The starting design is a nanobody (VHH) against a putative 3-ketoacyl-ACP reductase from Bacillota, whose sequence here may be just one domain. All structures and binding effects below come from computation, not from experimental measurement.

Target sequence: MLNEQVAIVTGASRGIGRQVAIQLAQSGAKVVVNYASNPSKAEEVVKAIEEFGGTAIPVQGDVSKPTEV

Starting design: QVQLVESGGGSVQAGGSLRLSCAASGSTSSIAFMAWFRQAPGKGREGVAVIGILTVYADAVKGRFTISQDNAKNTLYLQMNSLKPEDTAMYYCAALEKSGDVYLLFNRNSYHYWGQGTQVTVSS

This is the structural model for those sequences.
């Protein structure tokens, strides 16, 4: 059970990353669907999560690089 | 190889403010997220705020606390406004290294480096 967790999944728009994002949301986590360049595919994953009552948002960026403040 | 040192804790009346600082040193280029956690007496250590490619707050502190960082000084901050007695806790700075494809931001076991903690006490 991942209630009250926030999970970031990189590469979540397709393939194994999509499956992982969905399963984390099914376990109760709020999921950040991280993508580099294709917001439409990230939004499809978010919609899939929301359809079963999960919580997700799409976020662009590279988690491996420092965020400009 | 990252050292974290917190400061800025203290005692304050309810409604007051405090600003916590965390100085980071060592090999900081591998850090993906920095966070504040807290632990009240008799309770588990819980996440408060996280900063990285996005900023996330625990529901209990939204609108009252602000996490920020100064990359030039390798320093993390937590501005705590409108403090309540239930905010009384030992506050810890933590750092999470870049890894894999999944990050659990409010799971204390995800964090590789921890400071010693700084006590915040809020009286009625």
């Amino acid at each position: 059970m991942l209630n009250e967790q926030v999970a970031i999944v990189t590469g979540a728009s397709r393939g194994i990353g999509r499956q992982v994002a969905i399963q984390l949301a099914q376990s109760g986590a709020k999921v950040v669907v991280n993508y580099a360049s294709n917001p439409s595919k990230a939004e499809e994953v978010v919609k899939a999560i929301e359809e079963f009552g999960g919580t997700a948002i799409p976020v662009q960026g590279d988690v491996s690089k420092p965020t400009e403040v | 190889q990252v050292q974290l040192v917190e400061s800025g804790g203290g005692s304050v009346q309810a409604g007051g403010s405090l600003r916590l600082s965390c100085a980071a040193s060592g090999s900081t280029s591998s850090i993906a997220f920095m966070a504040w956690f807290r632990q009240a007496p008799g309770k588990g250590r819980e996440g408060v705020a996280v900063i990285g490619i996005l900023t996330v707050y625990a529901d209990a502190v939204k609108g009252r606390f602000t996490i920020s960082q100064d990359n030039a000084k390798n320093t993390l901050y937590l501005q705590m406004n409108s403090l309540k007695p239930e905010d009384t806790a030992m506050y810890y700075c933590a750092a999470l290294e870049k890894s894999g494809d999944v990050y659990l931001l409010f799971n204390r076991n995800s964090y590789h480096y921890w400071g010693q903690g700084t006590q915040v006490t809020v009286s009625s």

Residues are numbered sequentially along each chain, not by an antibody scheme. The binder's CDR3 lies along the target strand from Gln5 to Thr10, with binder Asp101, Tyr103 and Leu105 pairing backbone to backbone with target Thr10, Ile8 and Val6. CDR1 and CDR2 cover a hydrophobic patch that includes target Ile8, Val32, Val59 and Val63. Each candidate is compared with the parent sequence, the best design up to that point.

## Candidate 1

Binder Val102 rests against target Val9. What does V102D do?

Result: The candidate is predicted to bind far more weakly, and no reliable pose emerges. Aspartate probably pays heavily to shed its water against a nonpolar surface.

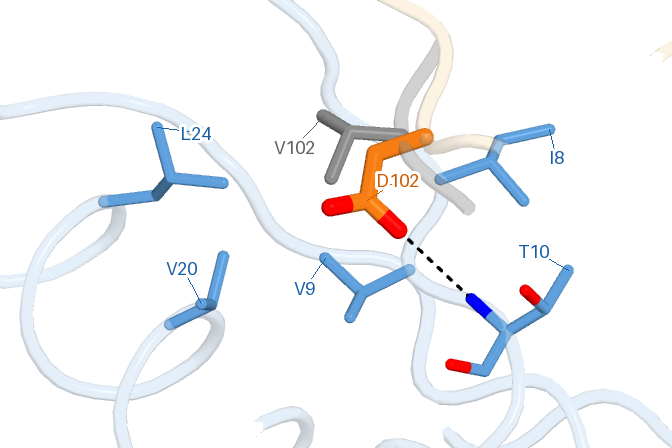
V102D near target Val9, Val20 and Leu24, with the old side chain gray, the new one orange and target residues blue. Dashes in these pictures mark polar contacts in a single prediction; the discussion ignores those that don't recur across predictions.

## Candidate 2

In CDR1, binder Phe33 lies against target Ile8 and Val63. How does F33R fare?

Result: The change is predicted to be very harmful, leaving the binder's placement uncertain. These aliphatic neighbors offer arginine's charge no partner, which likely explains the loss.

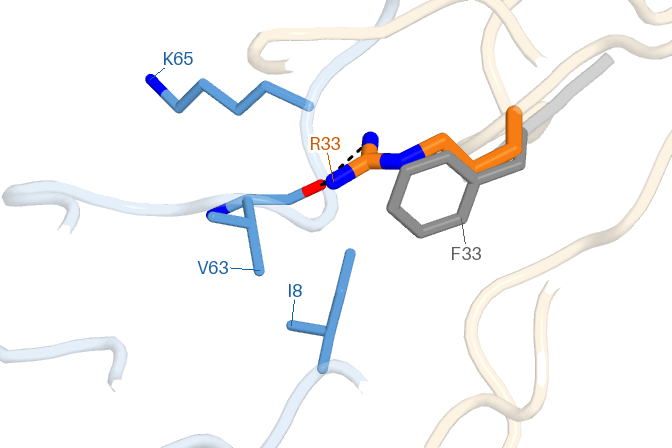
F33R with target Ile8, Val63 and Lys65.

## Candidate 3

Binder Phe106 contacts target Val6, and its backbone hydrogen-bonds to Gln5. What follows from F106L?

Result: It is predicted to be harmless but no improvement, so the parent sequence stays. Leucine only grazes target Glu4, Gln5 and Val6, while binder Leu54 and Leu105 lose packing against Ile8 and Val6, respectively. The ring appears dispensable.

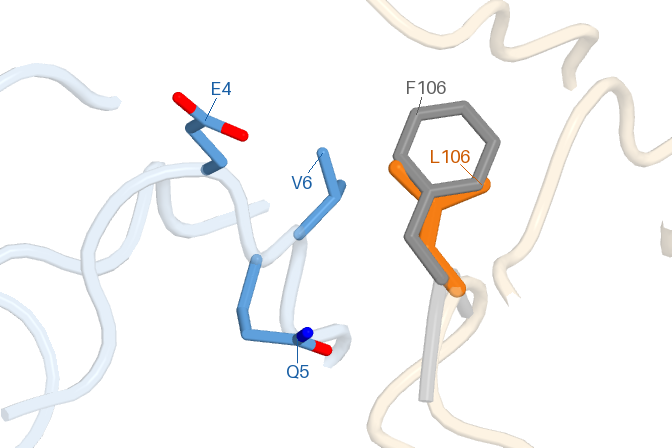
F106L with target Glu4, Gln5 and Val6.

## Candidate 4

Binder Leu54 touches target Ile8 and Val32, Val56 touches Val6, Lys98 touches Ser64, and Asp101 hydrogen-bonds to Thr10 through backbone and side chain. What happens with L54V, V56Y, K98L and D101T together?

Result: This candidate is predicted to bind more tightly and becomes the parent sequence. Val54 meets target Val32 and Val59, Tyr56 spans Val6 and Val32, and Leu98 adds Val63. Thr101 keeps only the backbone bonds, and binder Tyr103 loses Val63. Better nonpolar coverage may be responsible, though no single change can be credited.

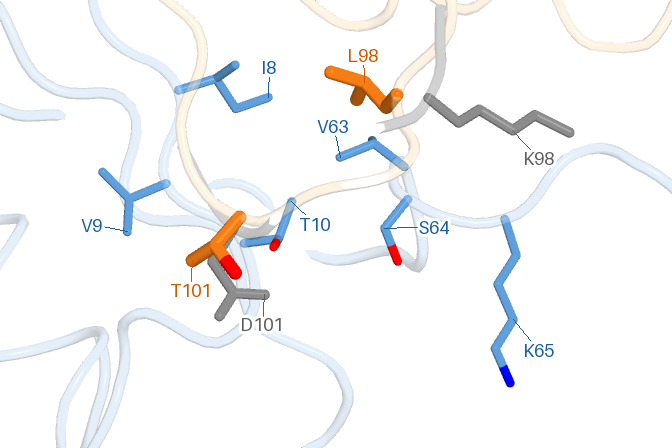
D101T and K98L with target Thr10, Val63 and Ser64.

## Candidate 5

Binder Arg108 has no lasting contact with the target. Does R108P matter?

Result: Predicted binding is about the same, and the change is dropped. Proline also stays clear of the target, probably explaining the tolerance, although binder Leu98 loses target Ser64.

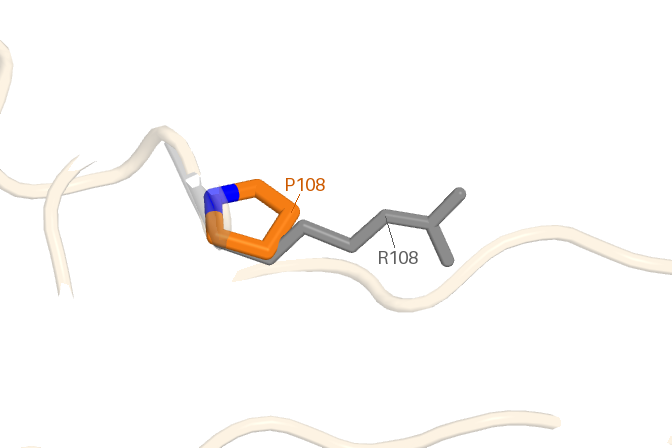
R108P, with no target residue near enough to draw.

## Candidate 6

Binder Ser29 brushes target Pro66, while Leu105 pairs with Val6 and lies against Val6 and Ile8. What do S29N and L105Q do?

Result: The pair is predicted to destabilize the complex greatly. Asn29 grazes target Ser64, Gln105 retains leucine's contacts, and binder Phe106 loses its packing on Val6. A polar amide between hydrophobic side chains is a plausible cause, but the changes are not separated.

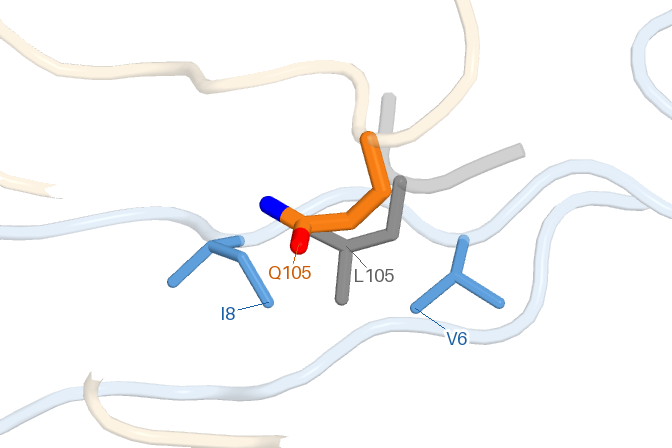
L105Q with target Val6 and Ile8.

## Candidate 7

Binder Ser29 skims target Pro66, Tyr56 covers Val6 and Val32, and the backbones of Gly100 and Tyr103 bond to Thr10 and Ile8. How do S29R, Y56N, G100Q and Y103W fare?

Result: Much weaker binding is predicted. Arg29 makes only glancing contact, Asn56 loses Val32, and Gln100 loses the Thr10 bond, while Trp103 keeps its pairing and leans on Ile8. The missing ring at 56 or glycine's lost flexibility could contribute.

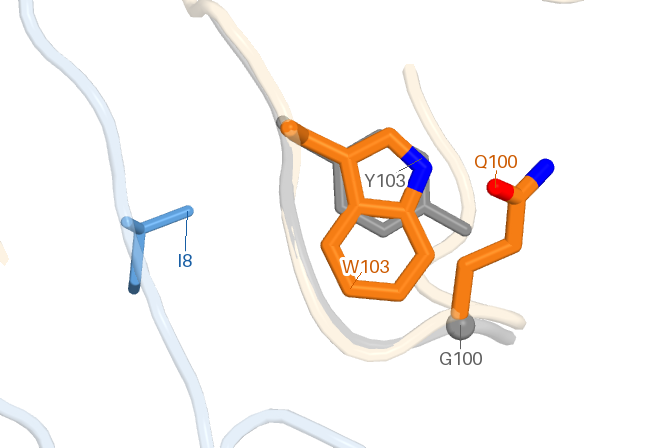
Y103W and G100Q with target Ile8.

## Candidate 8

Binder Thr101 holds target Thr10 through backbone hydrogen bonds. What is the effect of T101Y?

Result: The change is predicted to be harmless, without a gain, and is not kept. Tyrosine makes the same bonds, suggesting that the backbone matters most here.

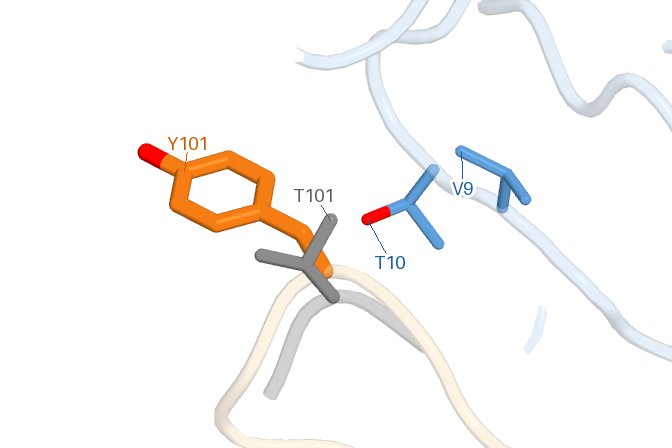
T101Y with target Val9 and Thr10.

## Candidate 9

Binder Glu97 makes no consistent target contact, and Leu105 sits against target Val6 and Ile8. What comes of E97L with L105I?

Result: Together they are predicted to stabilize the complex, and both are carried forward. Leu97 remains off the target, and Ile105 keeps the existing contacts. Binder Val102 shifts from target Val9 to Leu24, Tyr103 regains Val63, and Phe106 loses its Gln5 bond. Isoleucine's preference for strands may help, but the contacts do not settle the cause.

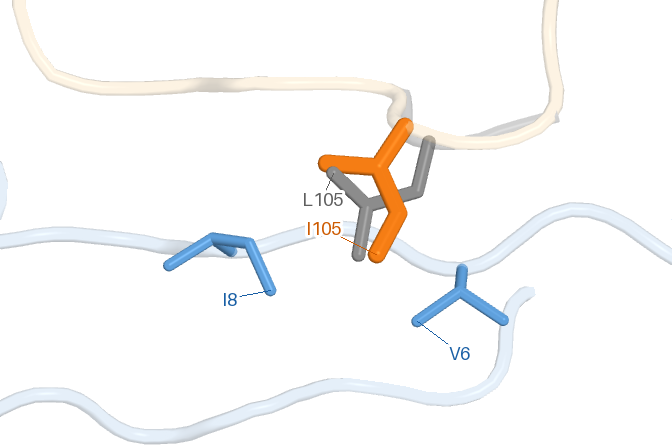
L105I with target Val6 and Ile8.

## Candidate 10

Binder Phe106 now only brushes target Glu4, Gln5 and Val6. What does F106L do in this parent sequence?

Result: The candidate is predicted to bind more tightly and takes over as the parent sequence. Leu106 settles against Val6, although binder Tyr56 loses Val32. The same change makes no difference in candidate 3, so its value seems to depend on the surrounding residues, perhaps the adjacent Ile105.

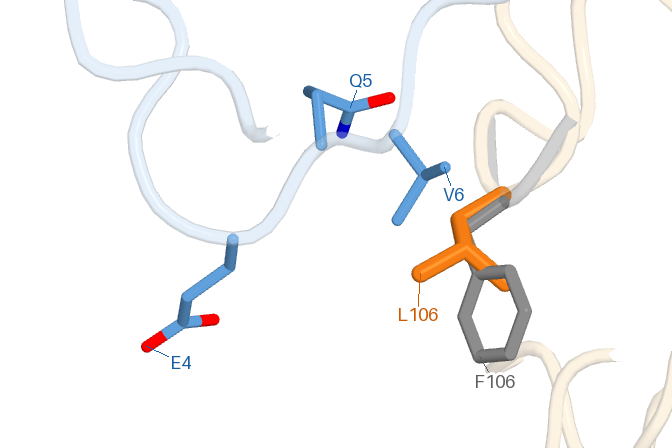
F106L with target Glu4, Gln5 and Val6.

## Candidate 11

Binder Ala32 grazes target Val63, Phe33 touches Ile8, Leu104 touches Ala7, and Ile105 meets Val6 and Ile8. What happens with A32L, F33H, L104M and I105R?

Result: The set is expected to hurt badly, and it yields no dependable pose. Histidine and arginine bring polarity to the surface around Ile8, a likely problem, though any of the four could contribute.

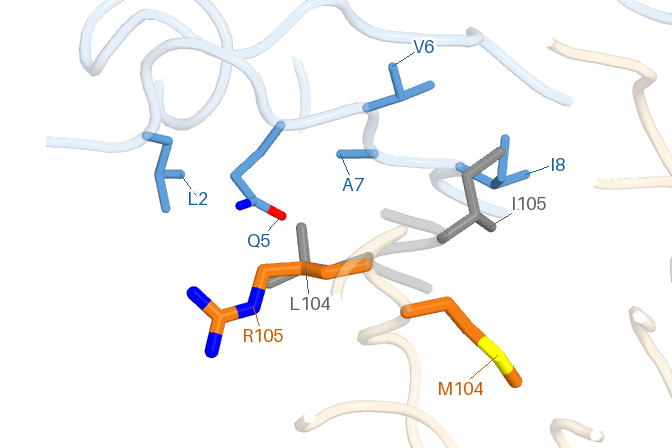
I105R and L104M, laid onto the parent sequence's pose, with target Val6, Ala7 and Ile8.

## Candidate 12

Binder Phe33 contacts target Ile8, Ile53 contacts Asn34, Asp62 and Val63, and both Tyr56 and Leu106 contact Val6. How do F33W, I53M, Y56G and L106K fare?

Result: They are predicted to be very harmful, with no trustworthy placement of the binder. Glycine and lysine may strip Val6 of nonpolar cover, and tryptophan may crowd Ile8, but these effects cannot be told apart.

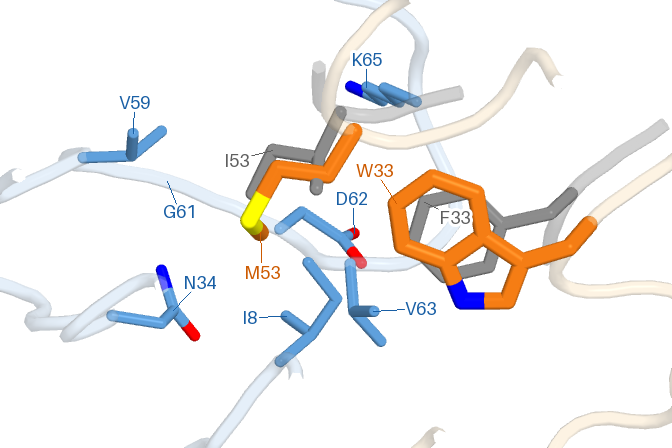
I53M and F33W with target Ile8, Asn34, Asp62 and Val63.

## Candidate 13

Binder Ser110 forms no steady contact with the target. Does S110A matter?

Result: It is expected neither to help nor to hurt, and the parent sequence stands. Alanine likewise sits off the interface, so the hydroxyl seems unimportant.

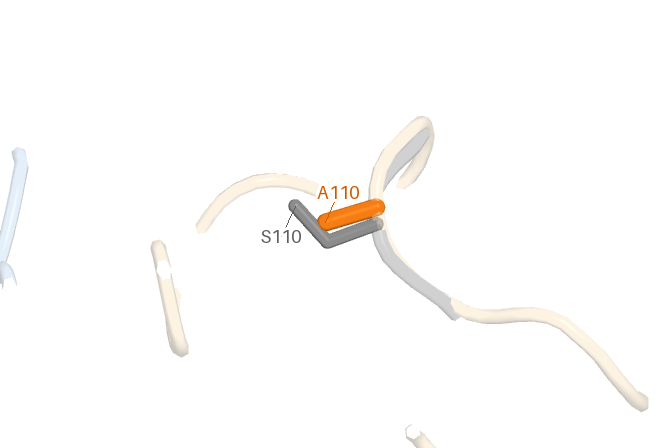
S110A, with no target residue within drawing range.

## Candidate 14

Binder Tyr56 and Leu106 both rest on target Val6. What follows from Y56R and L106A?

Result: The complex is predicted to be strongly destabilized. Arg56 finds no lasting contact, Ala106 still touches Val6, and binder Asn107 loses its backbone bond to target Gln5. Thinner hydrophobic cover over Val6 is a likely reason.

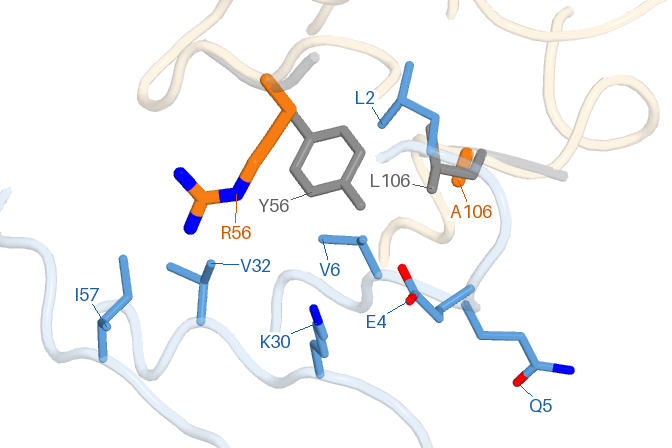
L106A and Y56R with target Gln5, Val6 and Val32.

## Candidate 15

Binder Phe33 lies on target Ile8, while Gly52 now has no steady target contact. What do F33Y and G52L do?

Result: This candidate is predicted to bind far more weakly. Tyr33 reaches Ile8 and Val63, and Leu52 skims Pro66. Binder Val102 regains target Val9, but Leu98 loses Val63, and Tyr103 loses both Val63 and Thr10. Added bulk at either position may displace CDR3.

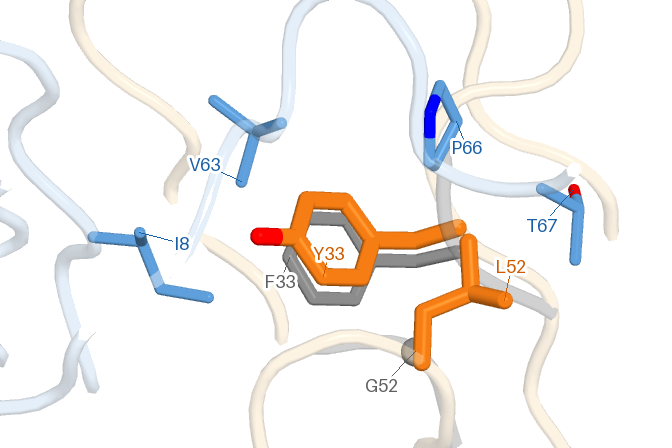
F33Y and G52L with target Ile8, Val63 and Pro66.

## Candidate 16

Binder Gly52 stays off the target, and Ile53 nestles against target Asn34, Asp62 and Val63. How do G52P and I53V fare?

Result: The pair is expected to hurt and is not kept. Pro52 touches target Val69, and Val53 trades isoleucine's contacts for Val59. Binder Phe33 gains Val63 and Val102 gains Val9, but Tyr103 loses its packing on Ile8 and Val63. A stiffer CDR2 or the shorter side chain may unsettle that cluster.

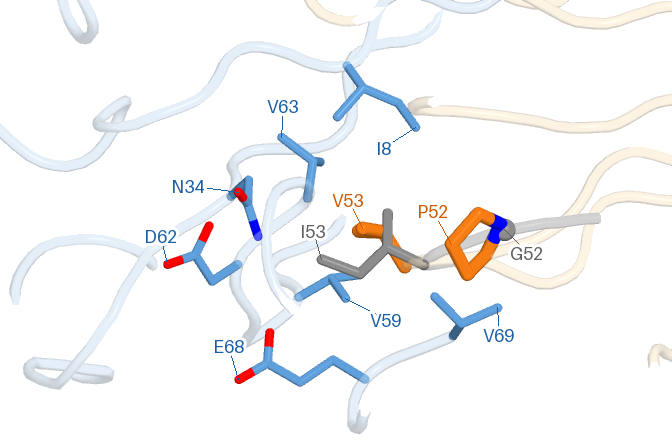
I53V and G52P with target Asn34, Val59, Val63 and Val69.

## What the target wants

The best design is candidate 10, which carries L54V, V56Y, E97L, K98L, D101T, L105I and F106L. It is predicted to bind far more tightly than the start, with a confidently modelled interface.

Final sequence: QVQLVESGGGSVQAGGSLRLSCAASGSTSSIAFMAWFRQAPGKGREGVAVIGIVTYYADAVKGRFTISQDNAKNTLYLQMNSLKPEDTAMYYCAALLLSGTVYLILNRNSYHYWGQGTQVTVSS

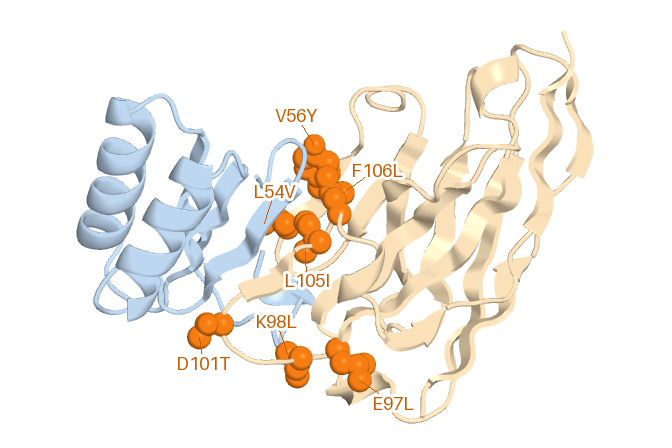
The whole final complex, with the target pale blue, the binder pale orange and side chains that differ from the start as orange spheres.

The predictions favor a CDR3 that pairs with the target's strand, joining binder positions 101, 103 and 105 to target Thr10, Ile8 and Val6. Position 101 accepts varied side chains, while its neighbors do best with hydrophobic ones: Val102 against target Leu24, Tyr103 over Ile8 and Val63, Leu104 on Ala7, Ile105 on Val6 and Ile8, and, in this setting, Leu106 on Val6.

Beside the strand, they favor binder Phe33 on target Ile8, Ile53 and Leu98 around Val63, Val54 on Val32 and Val59, and Tyr56 on Val6. Positions 108 and 110 tolerate the changes tried.

The clearest things to avoid are aspartate at 102 and arginine at 33. Polar side chains at 105, removal of the ring at 56 and replacement of Gly52 also accompany weaker predicted binding, though only in combination with other changes.